Recognition of a DUF2487 family protein by a helical minibinder

The target is a DUF2487 family protein from Bacillaceae, or possibly one domain of it. Its site combines helix and loop surfaces, with aromatic, polar and charged side chains. The binder is a helical protein of 76 residues.

Target sequence: MRWNENDAKTYQSAKEYVDTAIIPLLPVAGGKEQEEAVRMGEFTSYLTDFLERQYTGRVYLLPPFTYLKEESTEDRLERLKTWTEHFKNQGFSHFLYVTSDSRWRQADARDLGELVWIPAFSLAEMDTNKRQQSIEQQAQQIIPLMTEKWS

Starting binder: NLAEKLAERIKEELKKLRGEERSALSRYIYYAREKGENGYVEYLKKRYQEAETEVDRKILAELIKVLEELEREQQQ

Predicted starting complex, target first:
Amino acid sequence: MRWNENDAKTYQSAKEYVDTAIIPLLPVAGGKEQEEAVRMGEFTSYLTDFLERQYTGRVYLLPPFTYLKEESTEDRLERLKTWTEHFKNQGFSHFLYVTSDSRWRQADARDLGELVWIPAFSLAEMDTNKRQQSIEQQAQQIIPLMTEKWS
Amino acid sequence: NLAEKLAERIKEELKKLRGEERSALSRYIYYAREKGENGYVEYLKKRYQEAETEVDRKILAELIKVLEELEREQQQ
């Protein structure tokens, strides 16, 4: 399920079927760091879009959790905890956080859910077929983690 | 509508499932709801004929069985 009105309407009568939330974690920066932040965001968005389509009806792809790169690890974690608690109260049993920002590898977010770090590749020079194949290859690293939590 | 009745009837079976069978059940119910009253039966039967995995075949067979039970109940 996606963050749109049609799926939100369906979700109100389908909560028992939708037990897993995906939260993309996107750094935001301007200036010298902007191109890297944009690359991370684009890659993460393509990856999480693909993951949701593999498990449509069970997975809800939530809006991105955004943060300035200068925001402290403690502040980012506390805000993410607030988001996670909000959606736990909606009935989600599993949380998958997907990011290309390596600073999350040092964060203690595991108490909130499954954290997956995948280094971003540039997608801008790829044609549509190569882009999709590259995203599918990266998703194969994540799918076993999701299915393990479900077993 | 019958698509919603199918989704309601199968909920107890959903609670017993955890892995790939639960994921398959959730997927087929989502698309059955999307097809609506005039398309969900044809959708499920077509997916059953096309099923390539034992998981999908089992889940679609169960959904079709429950669908047929609901249709018989409506005739009474």

At the outset, the binder's first two helices meet around target Tyr17, and the second also runs past the target loop from Thr56 to Arg58. All structures and binding outcomes here are computed, not measured. Each variant is made from the best design so far, called the template, and compared with it. Edited residues always belong to the binder.

The first variant combines Leu14→Phe and Ser26→Asp. Leu14, in helix 1, rests on target Glu16 and Tyr17; Ser26, in helix 2, hydrogen-bonds to the Tyr17 backbone and touches target Gly57 and Arg58. Under these edits, predicted affinity moves sharply downward. No reliable bound arrangement emerges, perhaps because a carboxylate is costly to bury against backbone, or because the ring crowds Tyr17.

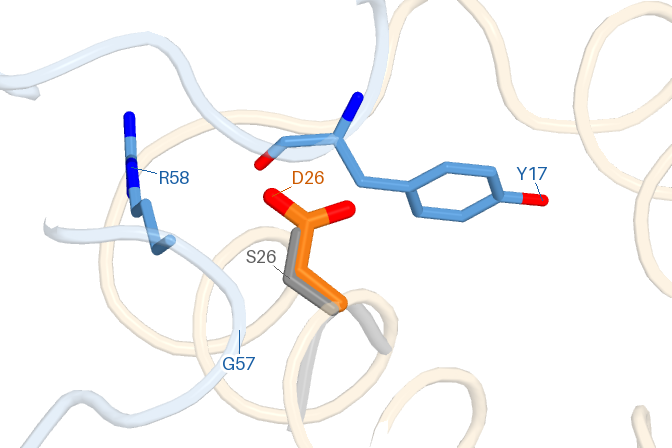
Ser26→Asp laid onto the template's pose, with the old side chain gray, the new one orange, and target Tyr17, Gly57 and Arg58 blue. The close-ups each come from a single predicted structure, whose polar contacts are dashed; only those that persist from model to model count as bonds in the text.

Arg22→Tyr, Tyr31→Gly and Arg33→Val all fall in helix 2. Arg22 forms a salt bridge with target Asp19 and bonds to the Glu16 backbone, Tyr31 covers target Thr56, and Arg33 reaches target Ser13 and Ala14. This binder should bind far less avidly than the template. Its placement is uncertain; losing the salt bridge and putting flexible glycine in a helix may both contribute.

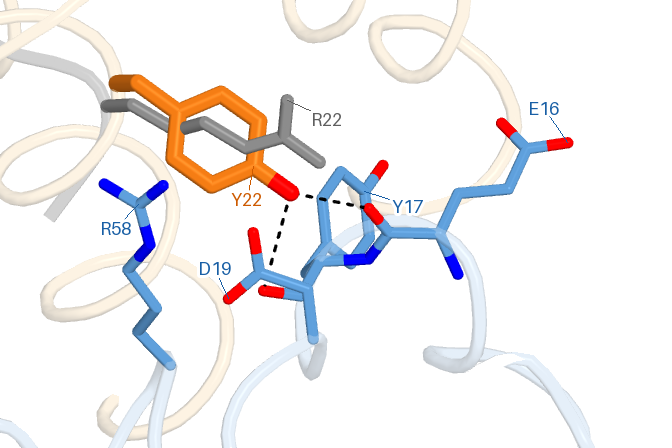
Arg22→Tyr beside target Glu16, Tyr17, Asp19 and Arg58.

Lys11→Arg, Ser23→Trp and Ser26→Phe replace a helix 1 lysine paired with target Glu16 and the serines beside target Arg58. In this variant, modelled recognition is much poorer. No definite complex forms in the model, and a likely reason is that large rings cannot fit where helix 2 approaches the target loop.

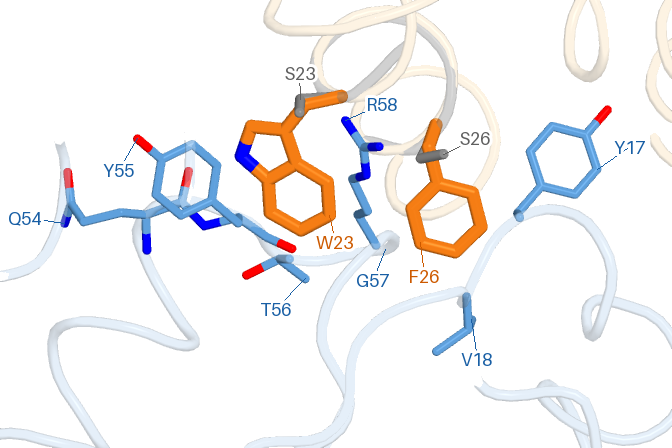
Ser26→Phe and Ser23→Trp laid onto the template's pose, near target Tyr17, Tyr55, Gly57 and Arg58.

Ser23→Ala, Tyr30→Glu and Ile64→Arg come next. Ser23 hydrogen-bonds to target Arg58, while Tyr30, in helix 2, lies against target Met1, Thr56 and Gly57 and bonds to Asp7. Ile64, in helix 4, has no lasting target contact. For predicted binding, the set is a long step backward. The docking is unresolved, but glutamate would give up the ring's packing and might repel Asp7.

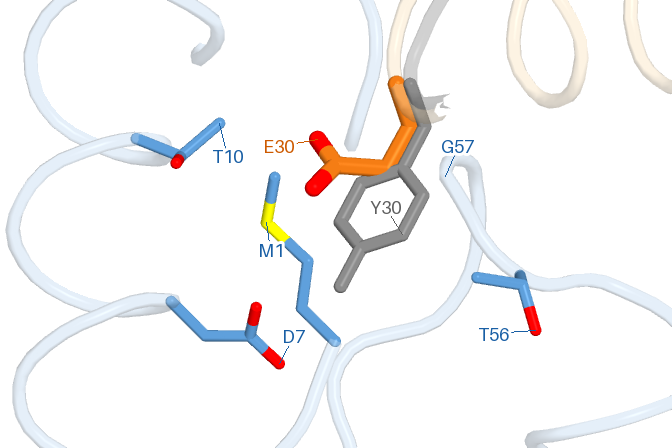
Tyr30→Glu laid onto the template's pose, among target Met1, Asp7, Thr10, Thr56 and Gly57.

Leu14→Pro, Ser23→Thr and Ser26→Ala alter the leucine on target Glu16 and Tyr17 and the serines bonded to Arg58 and the Tyr17 backbone. Computed affinity stands above that of the template, and this variant takes its place. Pro14 keeps the leucine's partners, Thr23 keeps its bond and touches target Tyr55, and Ala26 sits on Gly57 and Arg58 without the serine's bond. Binder Gly19 gains a backbone bond to target Trp150 and binder Leu25 meets Tyr17, while binder Lys11 loses its salt bridge and Arg18 its backbone bond. The binder may be settling into a better seat, though no single edit can be credited.

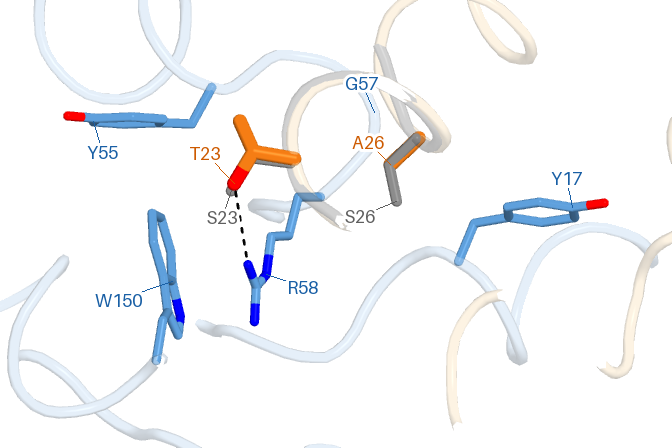
Ser26→Ala and Ser23→Thr with target Tyr17, Tyr55, Gly57, Arg58 and Trp150.

Gly19→Val and Ile29→Tyr change a loop glycine whose backbone bonds to target Arg58 and Trp150, and a helix 2 residue against Tyr17. With these edits, expected affinity falls steeply. The model finds no dependable fit. Valine may resist a loop shape that glycine adopts easily, and tyrosine may be too bulky.

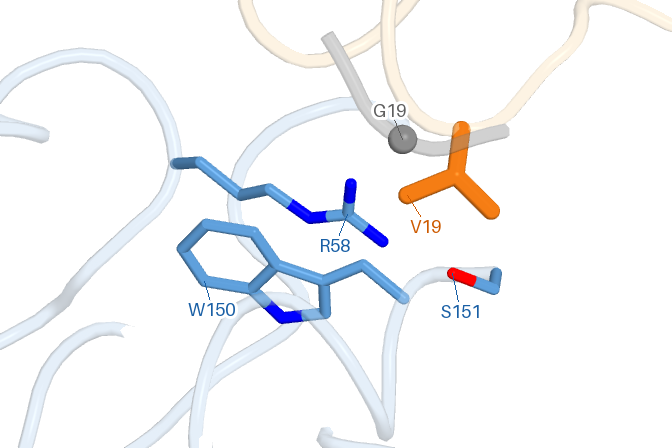
Gly19→Val near target Arg58, Trp150 and Ser151.

Arg27→Lys and Val66→Ile involve a helix 2 arginine that grazes target Gln54 and Thr56, and a helix 4 valine with no persistent target partner. The resulting binder should bind much less avidly than the template. Lys27 brushes only Thr56, and binder Arg33 loses a hydrogen bond to target Ser13. These small shifts do not explain so large a loss.

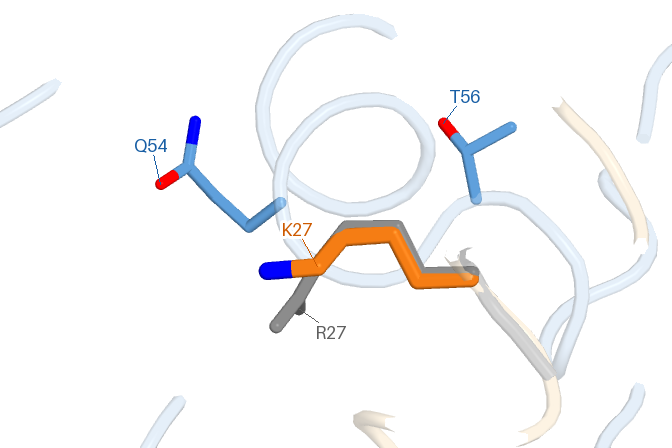
Arg27→Lys beside target Gln54 and Thr56.

Arg18→Gln and Tyr30→Asn replace a loop residue resting on target Ser151 and the ring bonded to target Asp7. Predicted recognition is far poorer in this variant, and its binding mode is undefined. Asparagine is probably too short to span the surface that tyrosine covers, although the loop edit may share the blame.

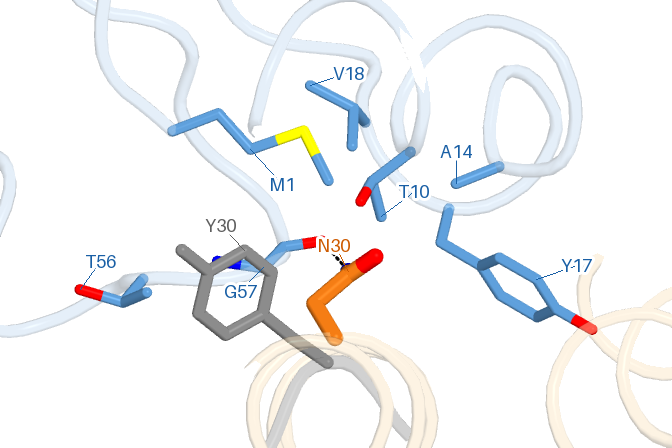
Tyr30→Asn with target Met1, Thr10, Ala14, Thr56 and Gly57.

Pro14→Arg, Arg22→Lys and Tyr30→Trp alter the contacts with target Glu16 and Tyr17, with Asp19, and with Asp7, respectively. In terms of modelled binding, they are a major setback. No trustworthy complex results. Lysine keeps the charge and tryptophan the aromatic character, so hydrogen-bond geometry may matter, but the proline edit clouds that inference.

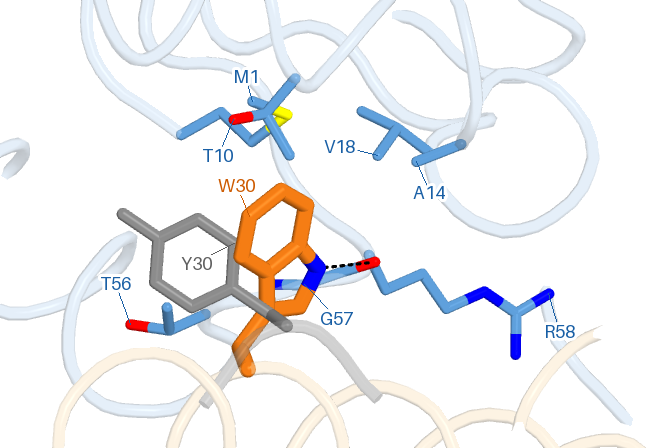
Tyr30→Trp with target Met1, Thr10, Thr56, Gly57 and Arg58.

Arg18→Lys, Arg22→Phe and Thr23→Ile change the partners of target Ser151, Asp19 and Arg58. Expected affinity stands far below that of the template. The binder has no settled position, plausibly because phenylalanine and isoleucine cannot supply the salt bridge and hydrogen bond that this charged patch had.

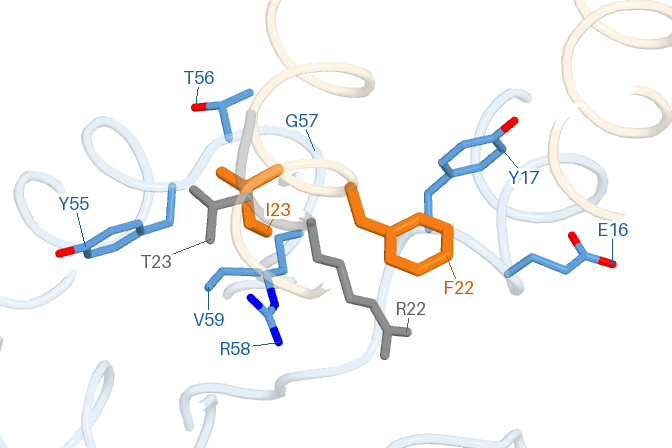
Thr23→Ile and Arg22→Phe laid onto the template's pose, near target Glu16, Tyr17, Tyr55 and Arg58.

Thr23→Ser and Arg33→Leu replace the threonine against target Tyr55 and Arg58 and the arginine hydrogen-bonded to target Ser13. Under this pair, predicted affinity moves upward, and the variant becomes the template. Ser23 retains the Arg58 bond, and Leu33 lies against target Thr10 and Ser13. Binder Tyr30 also reaches Thr10, and the backbones of binder Ile10 and Lys11 bond to target Tyr17. Nonpolar packing may suit this helix face better than a long charged chain, though the edits are not tested apart.

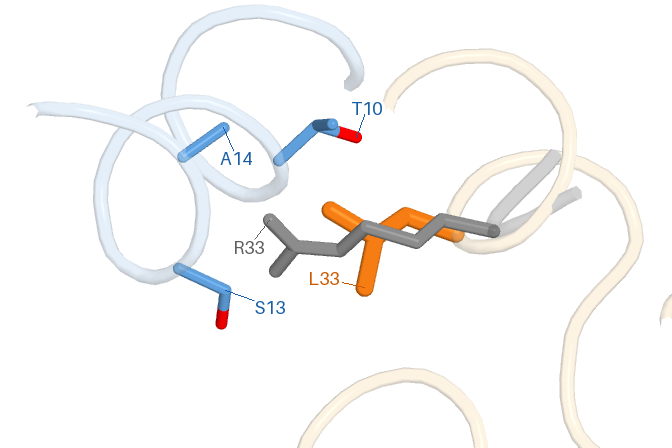
Arg33→Leu against target Thr10, Ser13 and Ala14.

Lys11→His and Tyr30→Trp change the lysine on target Glu16 and the tyrosine that contacts target Asp7 and Thr10. This binder is expected to bind far less avidly than the template. His11 still touches Glu16 but lacks the backbone bond to Tyr17. Trp30 keeps target Met1, Thr56 and Gly57 but loses Asp7 and Thr10, and binder Tyr31 leaves Thr56. This suggests that an aromatic ring alone cannot stand in for tyrosine and its hydroxyl.

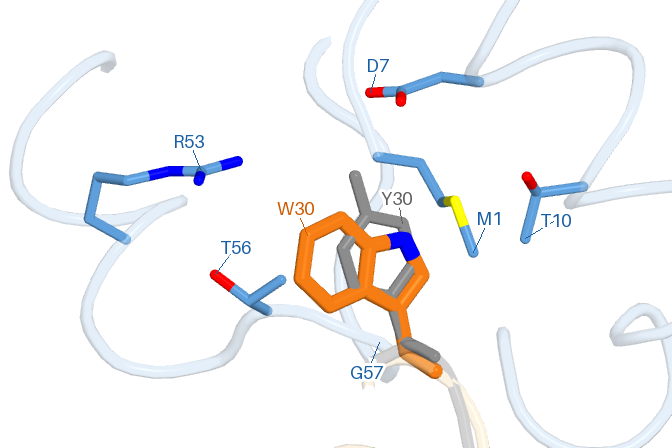
Tyr30→Trp among target Met1, Asp7, Thr10, Arg53, Thr56 and Gly57.

Pro14→Leu, Ser23→Ala and Ile29→Leu affect the residues flanking target Tyr17 and the hydroxyl bonded to target Arg58. Computed recognition is much poorer, with no clear docking. Leucine at binder position 14 is compatible with the starting complex, so the missing hydroxyl or the altered branching at 29 may well contribute.

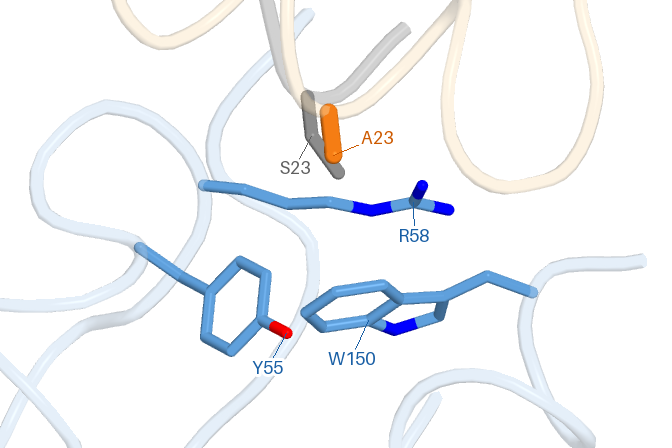
Ser23→Ala near target Tyr55, Arg58 and Trp150.

Ala7→Gln and Tyr31→Leu replace a helix 1 alanine whose backbone bonds to target Tyr17 and the ring on target Thr56. For predicted binding, the pair is a large step backward. Gln7 touches target Ser13, but binder positions 7, 10 and 11 lose their backbone bonds to Tyr17, and Leu31 finds no stable partner. The longer glutamine may push helix 1 out of place.

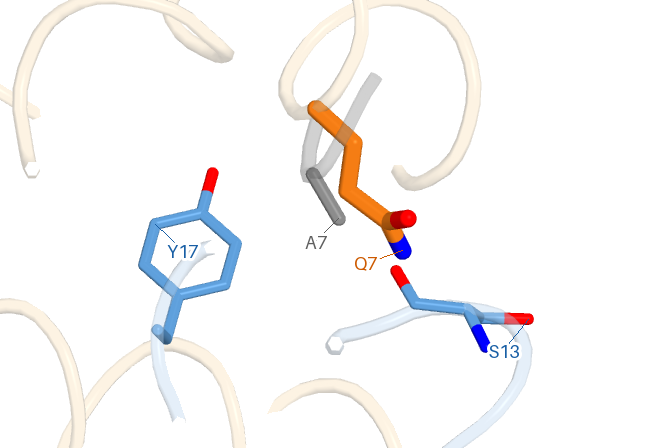
Ala7→Gln beside target Ser13 and Tyr17.

Lys11→Asn and Ser23→Phe alter the side chains that meet target Glu16 and Arg58. Modelled affinity stands far beneath the template's, and the complex is ill defined. Phenylalanine adds bulk and removes a hydroxyl, either of which could disturb Arg58, while asparagine may weaken helix 1.

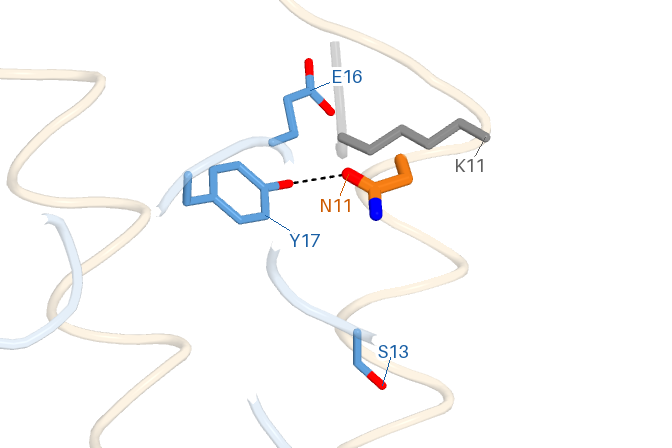
Lys11→Asn with target Ser13, Glu16 and Tyr17.

Glu4→Val, Ala7→Val and Ala26→Gln change a helix 1 residue that skims target Ser13 and the alanines next to target Tyr17. Under these edits, predicted affinity drops sharply. No convincing arrangement is found, possibly because larger side chains at 7 and 26 hold the helices away from the target.

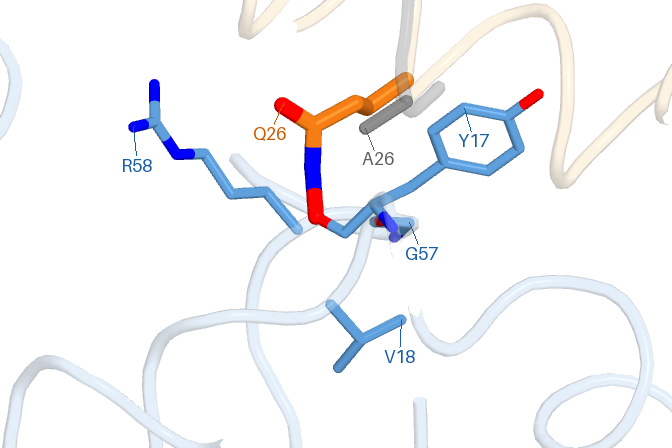
Ala26→Gln with target Tyr17, Val18, Gly57 and Arg58.

The best design overall carries Leu14→Pro, Ser26→Ala and Arg33→Leu, with position 23 back at serine. Its interface is modelled with confidence, and it is predicted to bind far better than the start.

Final binder: NLAEKLAERIKEEPKKLRGEERSALARYIYYALEKGENGYVEYLKKRYQEAETEVDRKILAELIKVLEELEREQQQ

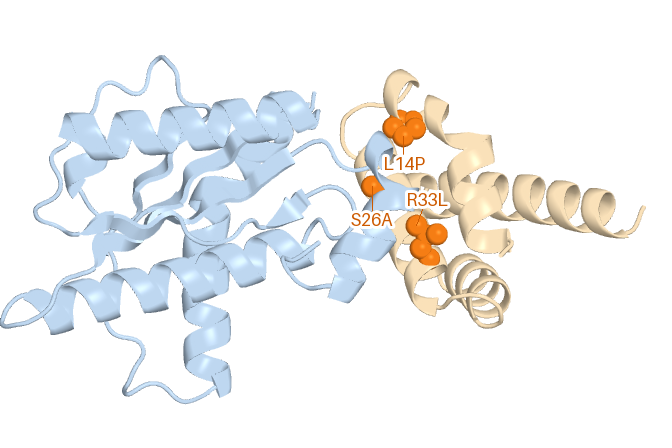
The final complex, with the target pale blue, the binder pale orange, and side chains that differ from the start as orange spheres.

The predictions favor a binder that surrounds target Tyr17, with backbone hydrogen bonds from binder Ala7, Ile10 and Lys11 and nonpolar packing from Pro14, Leu25, Ala26 and Ile29. At the charged patch they favor arginine at 22 for target Asp19, a small hydroxyl side chain at 23 for target Arg58, and glycine at 19 for backbone bonds to Arg58 and Trp150. Farther along helix 2, they favor Arg27 at the backbone of target Gln54, Tyr30 bonded to target Asp7, Tyr31 on target Thr56, and Leu33 on target Thr10 and Ser13.

The predictions disfavor variants that add bulk at binder positions 7, 19 or 26, put charge at 26, remove the hydroxyl at 23, or replace Arg22 or Tyr30, even with similar residues. Because every variant combines edits, these preferences are inferences from the series as a whole.